# Reading a mixed greasy and acidic patch on a PAS domain

How does a small binding domain grip a surface that is greasy in one place and charged in the next? The target is a PAS-fold domain from Legionellaceae, and the binder is a nanobody. The target's site centers on nonpolar F3, F16, L36 and F37. Around them lie acidic E6, E9, D20 and E51 and basic K2, K40 and K49, while the stretch from M1 to F3 offers its backbone for pairing.

The target sequence is: MKFNSEEEEKLATFMFQLLDKLLSPNLVCNEIGVILFANKSYKELGTDKPEDKPFWNVYPLQSTVPDYFKQAVEQRVETRSEIAVAERTFIVRVIPVSNILVNESIYMIHFEDITSHHKLILISN

The starting binder sequence is: QVQLQESGGGLVQPGGSLRLSCAASGTISDVNVMGWYRQAPGKERELVASILTYNYWRYAESVEGRFTISRDNVKNTLYLQMNSLKPEDTAMYYCRDKNTDSWGQGTQVTVSS

Predicted complex (target, then binder):
Amino acid sequence: MKFNSEEEEKLATFMFQLLDKLLSPNLVCNEIGVILFANKSYKELGTDKPEDKPFWNVYPLQSTVPDYFKQAVEQRVETRSEIAVAERTFIVRVIPVSNILVNESIYMIHFEDITSHHKLILISN
Amino acid sequence: QVQLQESGGGLVQPGGSLRLSCAASGTISDVNVMGWYRQAPGKERELVASILTYNYWRYAESVEGRFTISRDNVKNTLYLQMNSLKPEDTAMYYCRDKNTDSWGQGTQVTVSS
């Protein structure tokens, strides 16, 4: 990916450094799901170099665009979905990011691991 | 602190190629900008190329298409592949870690015509 200016580079650096401070898995992608940056926690779930791929080709794996992402993009709204991946359960949030700098739409994808909480709910019922 | 050591400079003919290396040691941030800068006699130091992580880069107009910046995170080494060298590329080339504002001592590139 090419930066056209020092200002773009500085903004991206700041944003990626902030995302990399988050303990939960996070990524940012464009409106077609291509990963622009994924933090360390997300990379631990999939691969060390997830960027430049649609996130459903990395983690969680799926043959086509997830409905929760497609809905967020088409309606420009935050979506929330419970996803089971092997022995884990996540709340996946797709969050449209207000973009004051460029014409491209950016989406943050946040993964909340609820495996332990989900197990406790099942037991109590 | 980051310590930076450049290598790979030398004398080449116009149209030739060189590959510069910058070995980094010390604590290196996972998300930082590293770059190559150059300074010709009587001129100000200028950016040649910079890289964020491994897949975001920026080039000076004068070198775009001829130079390629890259990074080996296992070896903590920054590279500059310089092709189609011109006399105006003659300069001292410096490696920089932008996060710590650390600089190497430089490596001389001389393109004779």
């Amino acid at each position: 990916m090419k930066f056209n200016s020092e200002e773009e580079e500085k903004l991206a650096t700041f944003m990626f450094q902030l995302l990399d401070k988050l303990l939960s898995p996070n990524l940012v992608c464009n409106e077609i799901g291509v990963i622009l940056f994924a933090n360390k926690s997300y990379k631990e779930l999939g691969t060390d170099k997830p960027e430049d791929k649609p996130f459903w080709n990395v983690y969680p794996l799926q043959s086509t665009v997830p409905d929760y992402f497609k809905q967020a993009v088409e309606q420009r709204v935050e979506t929330r979905s419970e996803i089971a991946v092997a022995e884990r359960t996540f709340i996946v949030r797709v969050i449209p990011v207000s973009n004051i700098l460029v014409n491209e739409s950016i989406y943050m994808i946040h993964f909340e691991d609820i495996t332990s909480h989900h197990k406790l709910i099942l037991i109590s019922n | 602190q980051v310590q930076l050591q450049e290598s790979g400079g030398g004398l080449v003919q116009p149209g030739g190629s060189l590959r510069l290396s910058c070995a980094a040691s010390g604590t290196i941030s996972d998300v930082n900008v590293m770059g190559w800068y150059r300074q010709a006699p009587g001129k100000e130091r200028e950016l040649v190329a910079s890289i964020l992580t491994y897949n975001y880069w920026r080039y000076a107009e004068s070198v775009e298409g001829r130079f390629t910046i890259s990074r080996d995170n296992v070896k903590n080494t920054l590279y500059l592949q310089m092709n189609s060298l011109k006399p105006e590329d003659t300069a001292m080339y410096y490696c920089r870690d932008k996060n710590t504002d650390s600089w190497g001592q430089g490596t001389q590139v001389t393109v004779s015509s």

Residues are numbered sequentially along each chain, not by an antibody scheme. In the binder, positions 29 to 33 belong to CDR1, 50 to 59 to CDR2, and 98 to CDR3. Every structure and binding effect described here is a computational prediction; none has been measured in a laboratory. Each step is compared with the running best, which at first is the starting design.

## N55G/Y56I/W57T

In the running best, binder N55 and W57 pair through their backbones with target M1, and W57 also with F3. Y56 lies against M1, F3, F16 and L36, and its side chain hydrogen-bonds to the backbone of L36. What's the binding verdict on N55G/Y56I/W57T?

Unfavorable: binding is predicted to be much weaker, and the running best is unchanged. The model settles on no trustworthy pose, so the new contacts can't be read. One plausible factor is Y56I, since isoleucine has no polar group to replace tyrosine's hydrogen bond. The three replacements are not separated.

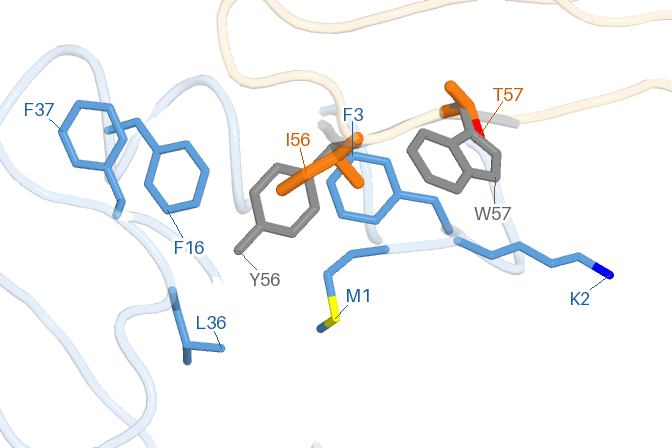
Y56I and W57T near target residues M1, K2, F3, F16, L36 and F37, with the old side chains gray, the new ones orange and the target's residues blue. These views use one predicted model apiece and draw its polar contacts as dashes; the discussion ignores those that don't recur across predictions.

## D30S/V33N

Binder D30 forms a salt bridge with target K40 but also sits near D20, a like charge. V33 touches E9 and T13. Is binding to the target preserved in the D30S/V33N variant?

No, it's predicted to be greatly reduced, so the starting design remains the running best. Again the placement is too uncertain to give new contacts. D30S removes an attraction and a repulsion together, so its effect is hard to judge. V33N swaps a nonpolar side chain for a polar one, which may cost some of the contact with T13.

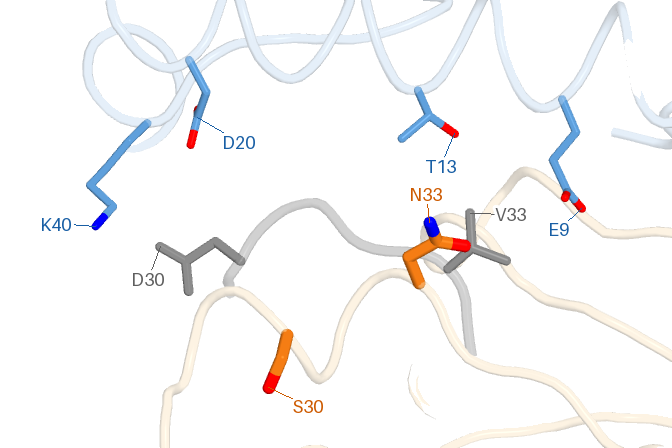
D30S and V33N, with target residues E9, T13, D20 and K40.

## V31F/Y54N

V31 nestles among target F16, Q17, D20 and F37, and its backbone hydrogen-bonds to Q17. Y54 covers K49 and E51 and hydrogen-bonds to E51. Is the binding of the binder to the target lower or higher after V31F/Y54N?

Much lower, by prediction, and the running best stands. The modelled complex is not reliable enough to show what F31 and N54 touch. Asparagine is smaller than tyrosine and has no ring, so it probably covers less of K49 and E51. Whether the bulkier F31 also hurts cannot be told from this pair.

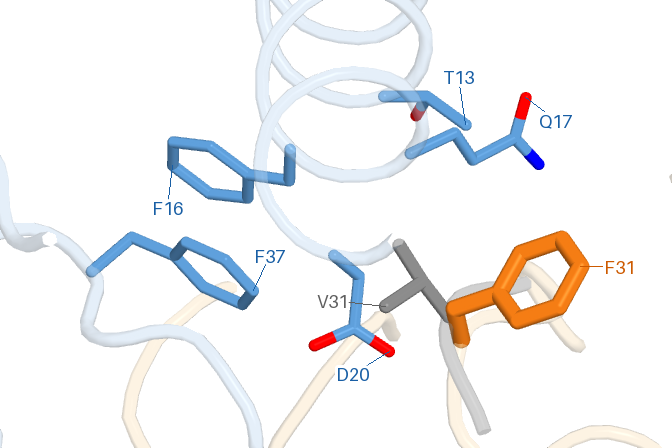
V31F among target residues T13, F16, Q17, D20 and F37.

## V33L/L52V/W57T

Here L52 starts out against target F3, A12, T13 and F16, while W57 adds side-chain contact with M1 and K2 to its backbone pairing. What's the binding verdict on V33L/L52V/W57T?

Favorable: stronger binding is predicted, and all three replacements are carried forward. L33 keeps E9 but gives up T13, and V52 keeps only F3 and F16. T57 preserves the backbone pairing with M1 and F3, and its side chain adds a hydrogen bond to the backbone of M1. Binder R58 now also lies against E9, while D30 loses its salt bridge with K40. The small, polar T57 may suit this backbone-rich edge, though the gain belongs to the trio.

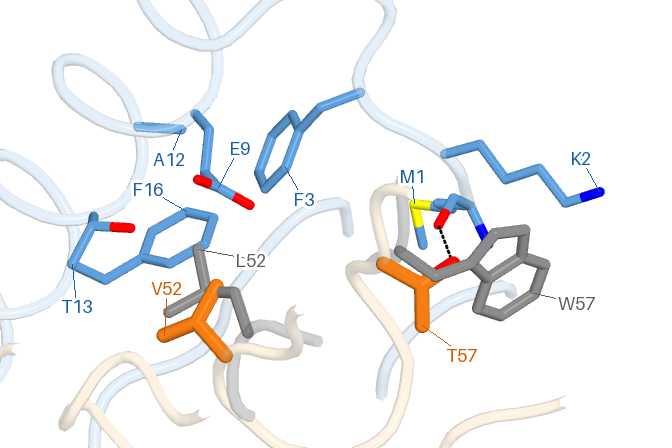
L52V and W57T, with target residues M1, K2, F3, E9, A12, T13 and F16.

## L33V/Y54S/Y56I

This step returns position 33 to valine and shortens two tyrosines. Is binding to the target preserved in the L33V/Y54S/Y56I variant?

No, a large reduction is predicted, and the V33L/L52V/W57T design stays the running best. V33 regains T13, and D30 regains its salt bridge with K40, yet neither rescues the variant. S54 makes only marginal contact with E51. I56 still reaches M1, F3, F16 and L36 but loses the hydrogen bond to L36's backbone. N55 also loses its pairing with M1. The likeliest cost is the polar and aromatic contact that the tyrosines supplied.

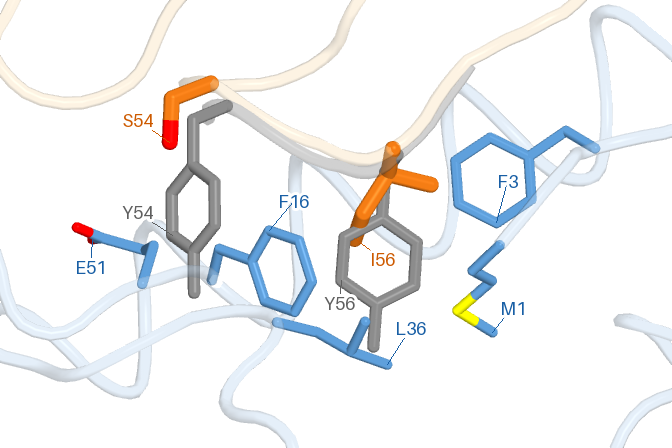
Y54S and Y56I, with target residues M1, F3, F16, L36 and E51.

## V31W/Y56R/R58D

R58 lies along target F3, S5, E6 and E9 and forms a salt bridge with E9. Is the binding of the binder to the target lower or higher after V31W/Y56R/R58D?

Much lower, according to the model, so nothing is carried forward. No dependable pose emerges. R58D reverses the charge beside E6 and E9, probably turning attraction into repulsion. V31W and Y56R change the greasy part of the site at the same time, so the blame can't be divided.

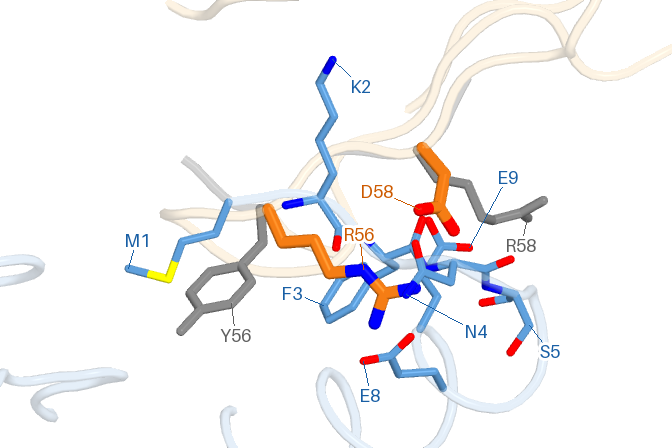
Y56R and R58D, with target residues M1, K2, F3, N4, S5, E8 and E9.

## T57R/R58K

R58K keeps the positive charge facing E9, while T57R puts a long, charged side chain where threonine meets M1 and F3. What's the binding verdict on T57R/R58K?

Unfavorable: much weaker binding is predicted, and the running best keeps T57 and R58. The new placement is too uncertain to interpret. Since lysine retains the charge, loss of charge at 58 cannot be the reason, and the available contacts don't supply another.

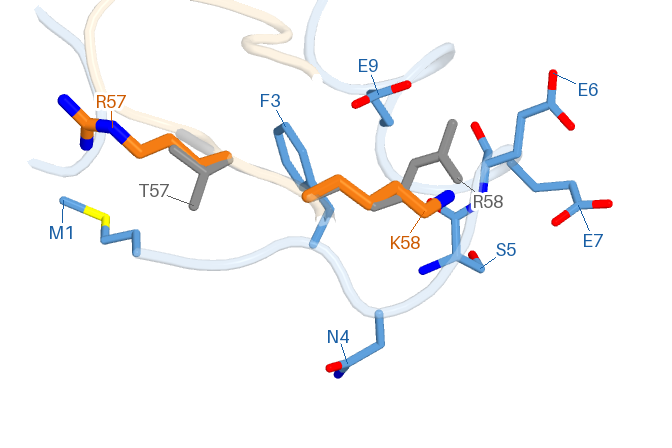
T57R and R58K, with target residues M1, F3, N4, S5, E6, E7 and E9.

## V31I/Y54F/N55H

These are fairly conservative changes at 31 and 54, plus a larger side chain at 55, whose backbone pairs with M1. Is binding to the target preserved in the V31I/Y54F/N55H variant?

No, it's expected to be far weaker, and the running best holds. The model finds no pose it can support. Phenylalanine keeps tyrosine's ring but lacks its hydroxyl, so the hydrogen bond to E51 is probably lost. I31 and H55 may contribute too.

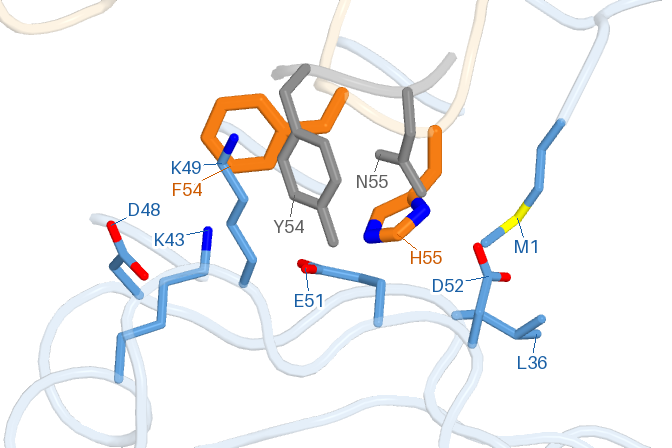
Y54F and N55H, with target residues M1, L36, K43, D48, K49, E51 and D52.

## Y56W/Y59F

Y56 sits in the greasy center of the site, and Y59 rests on target K2. Is the binding of the binder to the target lower or higher after Y56W/Y59F?

Higher, by prediction, and both replacements join the running best. W56 keeps M1, F3, F16 and L36, adds K2, and retains a side-chain hydrogen bond to L36's backbone. F59 has only slight contact with K2. The larger aromatic surface at 56 is a reasonable explanation, but Y59F was not tested apart from it.

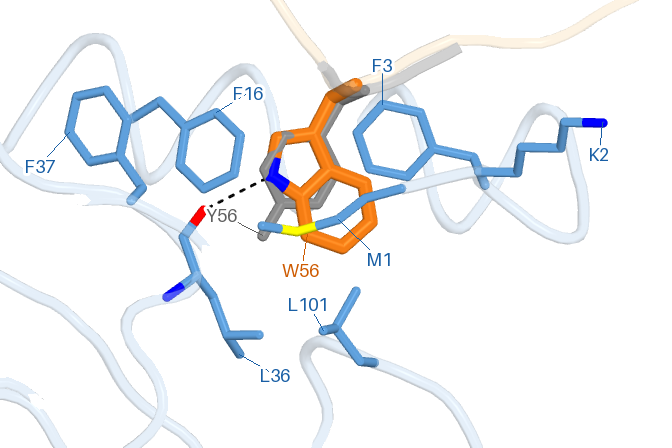
Y56W, with target residues M1, K2, F3, F16, L36, F37 and L101.

## L33Y/V52M/T57Y

All three replacements are larger than the residues they displace: L33 beside E9, V52 against F3 and F16, and T57 paired with M1 and F3. What's the binding verdict on L33Y/V52M/T57Y?

Unfavorable: binding is predicted to fall sharply, so the running best is kept. The pose is not credible enough to list contacts. Crowding is possible, but the starting design accommodated L52 and W57, so size at those positions is not a sufficient explanation by itself.

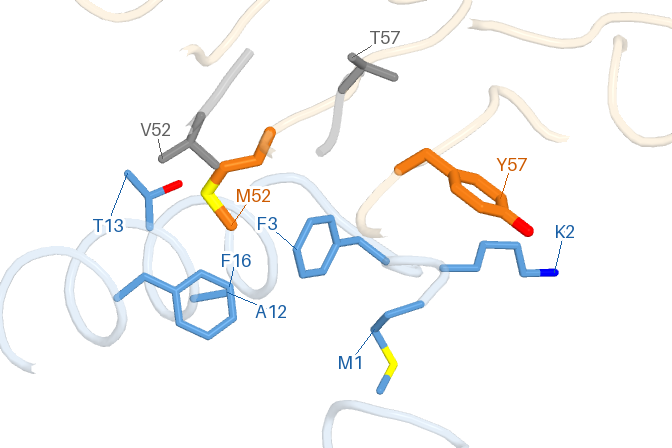
V52M and T57Y, with target residues M1, K2, F3, A12, T13 and F16.

## W56I/R58N

One replacement removes the tryptophan from the greasy center; the other removes the arginine's charge. Is binding to the target preserved in the W56I/R58N variant?

No, the predicted loss is large, and W56 and R58 stay. I56 touches only F3 and F16, giving up M1, K2, L36 and the hydrogen bond. N58 has only a faint contact with E9, without the salt bridge. N55 loses its pairing with M1, while L33 gains K10 and T13. The smaller side chain at 56 and missing charge at 58 both plausibly matter.

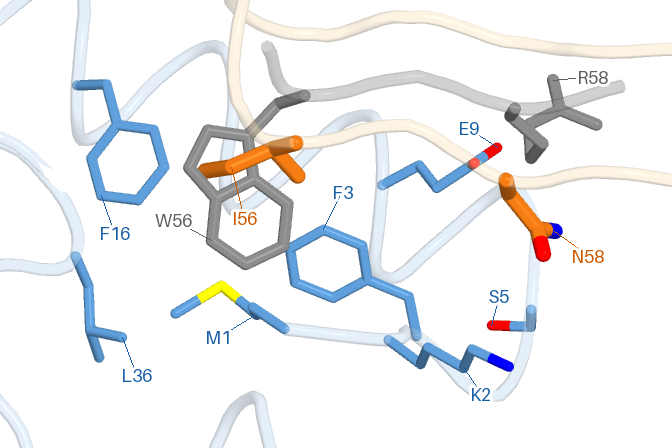
W56I and R58N, with target residues M1, K2, F3, S5, E9, F16 and L36.

## S29G/Y54V

S29 has only a light contact with target D20, whereas Y54 holds K49 and E51. Is the binding of the binder to the target lower or higher after S29G/Y54V?

Lower, by prediction, though the drop is not among the largest; the running best survives. G29 has no lasting contact. V54 just grazes E51 and loses both K49 and the hydrogen bond, although N55 gains contact with E51. Valine's small, nonpolar side chain is probably a poor substitute for tyrosine here.

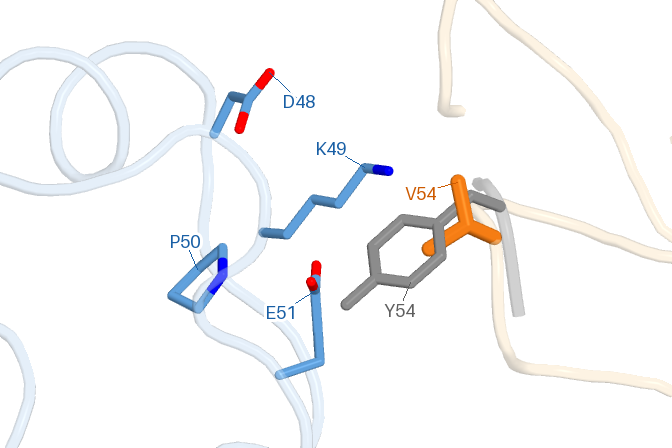
Y54V, with target residues D48, K49, P50 and E51.

## S50H/T57E

S50 hydrogen-bonds to target E9, and T57 pairs with M1 and F3. What's the binding verdict on S50H/T57E?

Unfavorable: much weaker binding is predicted, leaving the running best as it was. The contacts cannot be read with confidence. T57E adds negative charge to a binder surface that faces acidic E6 and E9, which may be unhelpful. The separate effect of S50H is unknown.

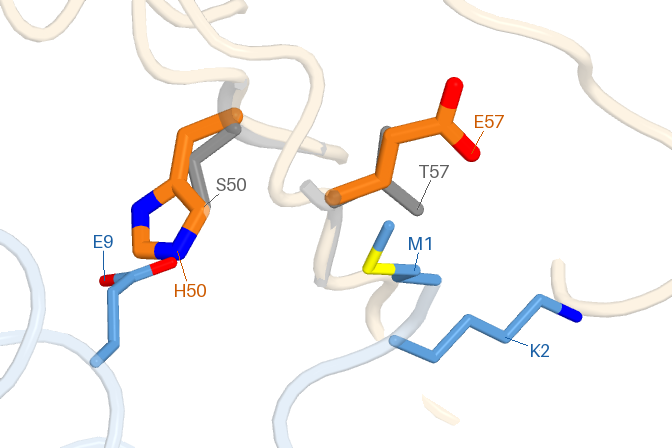
S50H and T57E, with target residues M1, K2 and E9.

## V52I/K98Y

V52 touches F3 and F16, while K98 lightly contacts E6 and E9. Is binding to the target preserved in the V52I/K98Y variant?

No, it's predicted to be greatly reduced, so V52 and K98 remain. The interface is not resolved reliably. K98Y removes a positive charge near two acids, a plausible cost, but V52I came with it.

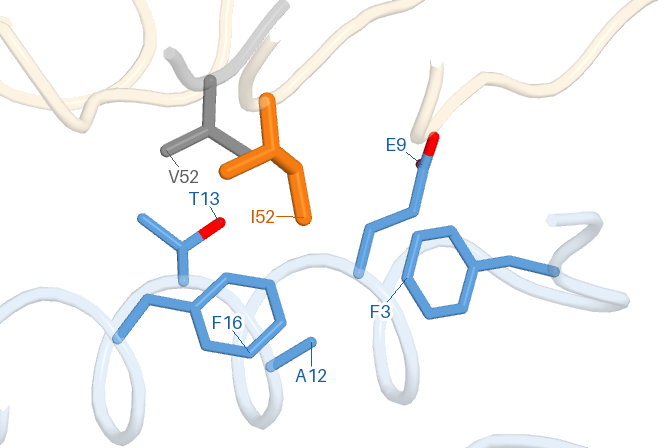
V52I, with target residues F3, E9, A12, T13 and F16.

## V31I/N55G

Can two modest replacements be absorbed if the contacts stay put? Is the binding of the binder to the target lower or higher after V31I/N55G?

Much lower, by prediction, and the running best does not change. Yet I31 keeps F16, Q17, D20 and F37 along with its backbone hydrogen bond to Q17, and G55 still pairs with M1. The contacts do not explain this result.

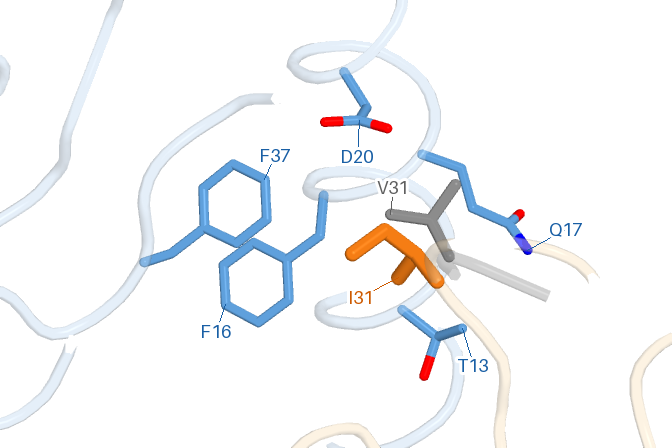
V31I, with target residues T13, F16, Q17, D20 and F37.

## T57L/R58I

Both replacements are nonpolar, and R58I discards the charge facing E9. What's the binding verdict on T57L/R58I?

Unfavorable: a large loss of binding is predicted, and the running best stays. The binder shifts on the target. L57 finds no lasting contact, and I58 touches S5, E8 and E9 without a salt bridge. V31 loses F16 and Q17. New contacts from Y37 to E9 and from L47 to S5 and E6 do not compensate. Losing the positive charge at 58 is a likely part of the problem.

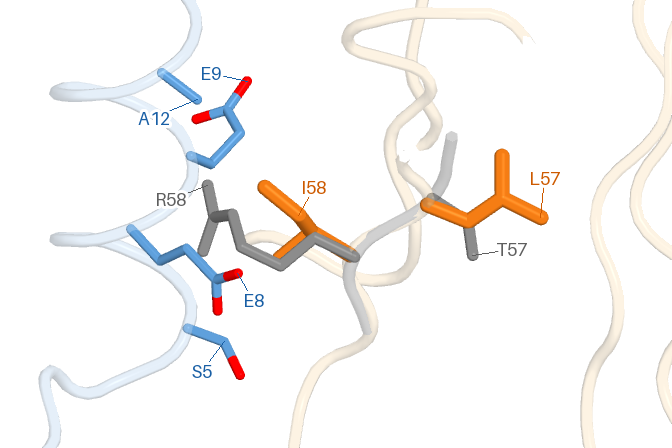
T57L and R58I, with target residues S5, E8, E9 and A12.

## S50G/N55L/W56E

This step removes S50's side chain, makes 55 nonpolar and puts a charge at 56. Is binding to the target preserved in the S50G/N55L/W56E variant?

No, binding is expected to be much poorer, so the running best is retained. No firm pose is available. W56E replaces a broad aromatic with a charged group among F3, F16 and L36, probably a poor match. The other two replacements could also contribute.

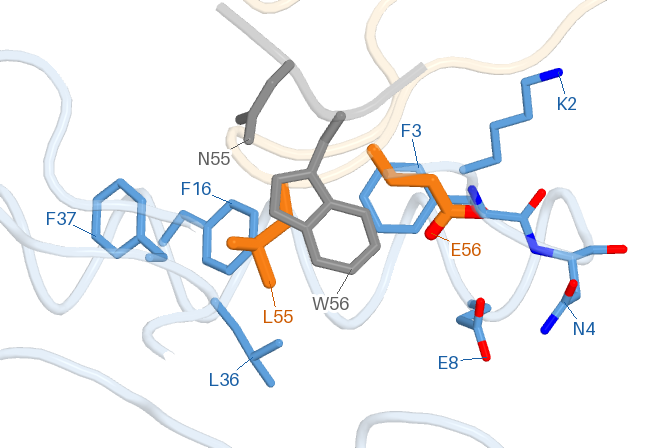
N55L and W56E, with target residues K2, F3, N4, E8, F16, L36 and F37.

## V52Y/T53E/Y54R

T53 lies against F16 and F37, between V52 and Y54 in the binder's sequence. Is the binding of the binder to the target lower or higher after V52Y/T53E/Y54R?

Much lower, in the model's estimate, and all three original residues stay. The complex is not confidently placed. T53E brings a charge to two aromatic target residues, which is likely unfavorable, but it cannot be singled out.

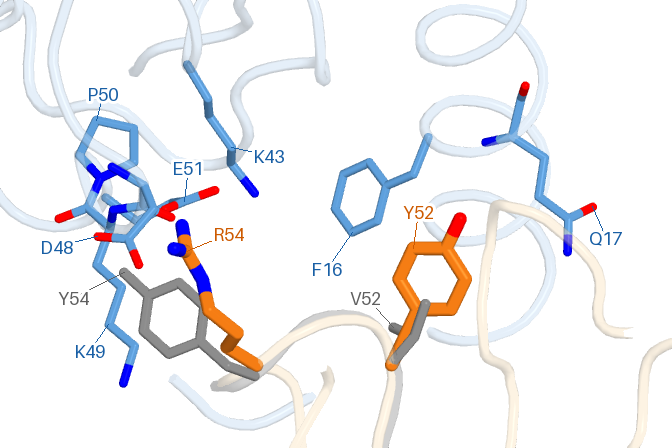
V52Y and Y54R, with target residues F16, Q17, K43, D48, K49, P50 and E51.

## W56L/R58H

Leucine is nonpolar but has no ring; histidine is smaller than arginine and less reliably charged. What's the binding verdict on W56L/R58H?

Unfavorable: binding is predicted to be far weaker, and the running best stands. The new contacts remain unclear. L56 cannot supply tryptophan's aromatic surface or its hydrogen bond, and H58 may weaken the attraction to E9.

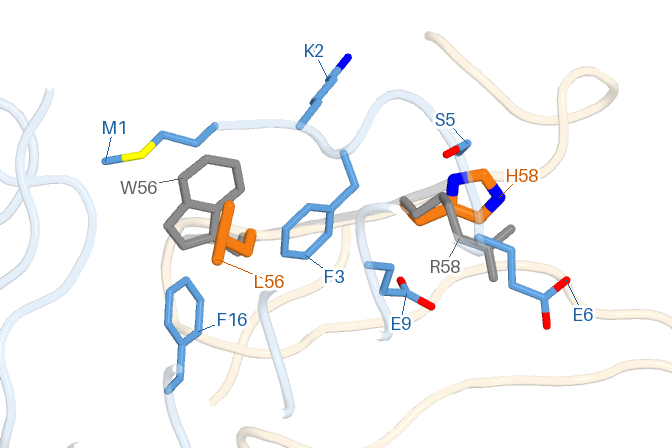
W56L and R58H, with target residues M1, K2, F3, S5, E6, E9 and F16.

## The design that remains

The overall best is the Y56W/Y59F design, built on V33L/L52V/W57T, and it is predicted to bind better than the start.

Its sequence is: QVQLQESGGGLVQPGGSLRLSCAASGTISDVNLMGWYRQAPGKERELVASIVTYNWTRFAESVEGRFTISRDNVKNTLYLQMNSLKPEDTAMYYCRDKNTDSWGQGTQVTVSS

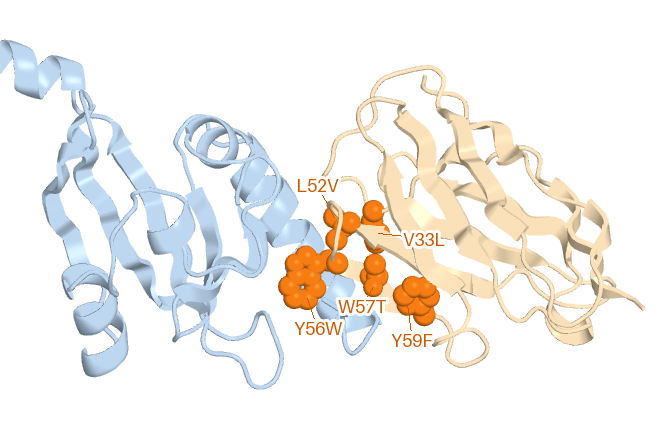
The whole final complex, with the target pale blue, the binder pale orange and the side chains that differ from the start shown as orange spheres.

## What this target wants from a binder

The predictions favor a large aromatic at 56 that also hydrogen-bonds to L36's backbone. Tyrosine serves, and tryptophan appears in the better design; variants with isoleucine, leucine, arginine or glutamate all fare worse, always alongside other replacements. At 58, arginine is favored for its salt bridge with E9 and its reach across F3, S5 and E6. Even lysine appears only in a losing pair, so charge alone may not be enough.

Tyrosine at 54 suits K49 and E51 through both its ring and its hydrogen bond, and every variant that replaces it does worse. Threonine at 57 fits the paired edge along M1 and F3; the arginine, tyrosine, glutamate and leucine variants all lose ground. N55 is best left alone, although the contacts do not fully show why.

Compact nonpolar residues suit 31 and 52, with valine at both in the final design, and leucine is acceptable at 33. S50 and T53 are worth keeping, for E9 and for F16 and F37 respectively. What to avoid, most plausibly, is negative charge facing E6 and E9, or any charge set against the greasy center. Because every step combined replacements, these are preferences to test one at a time, not settled rules.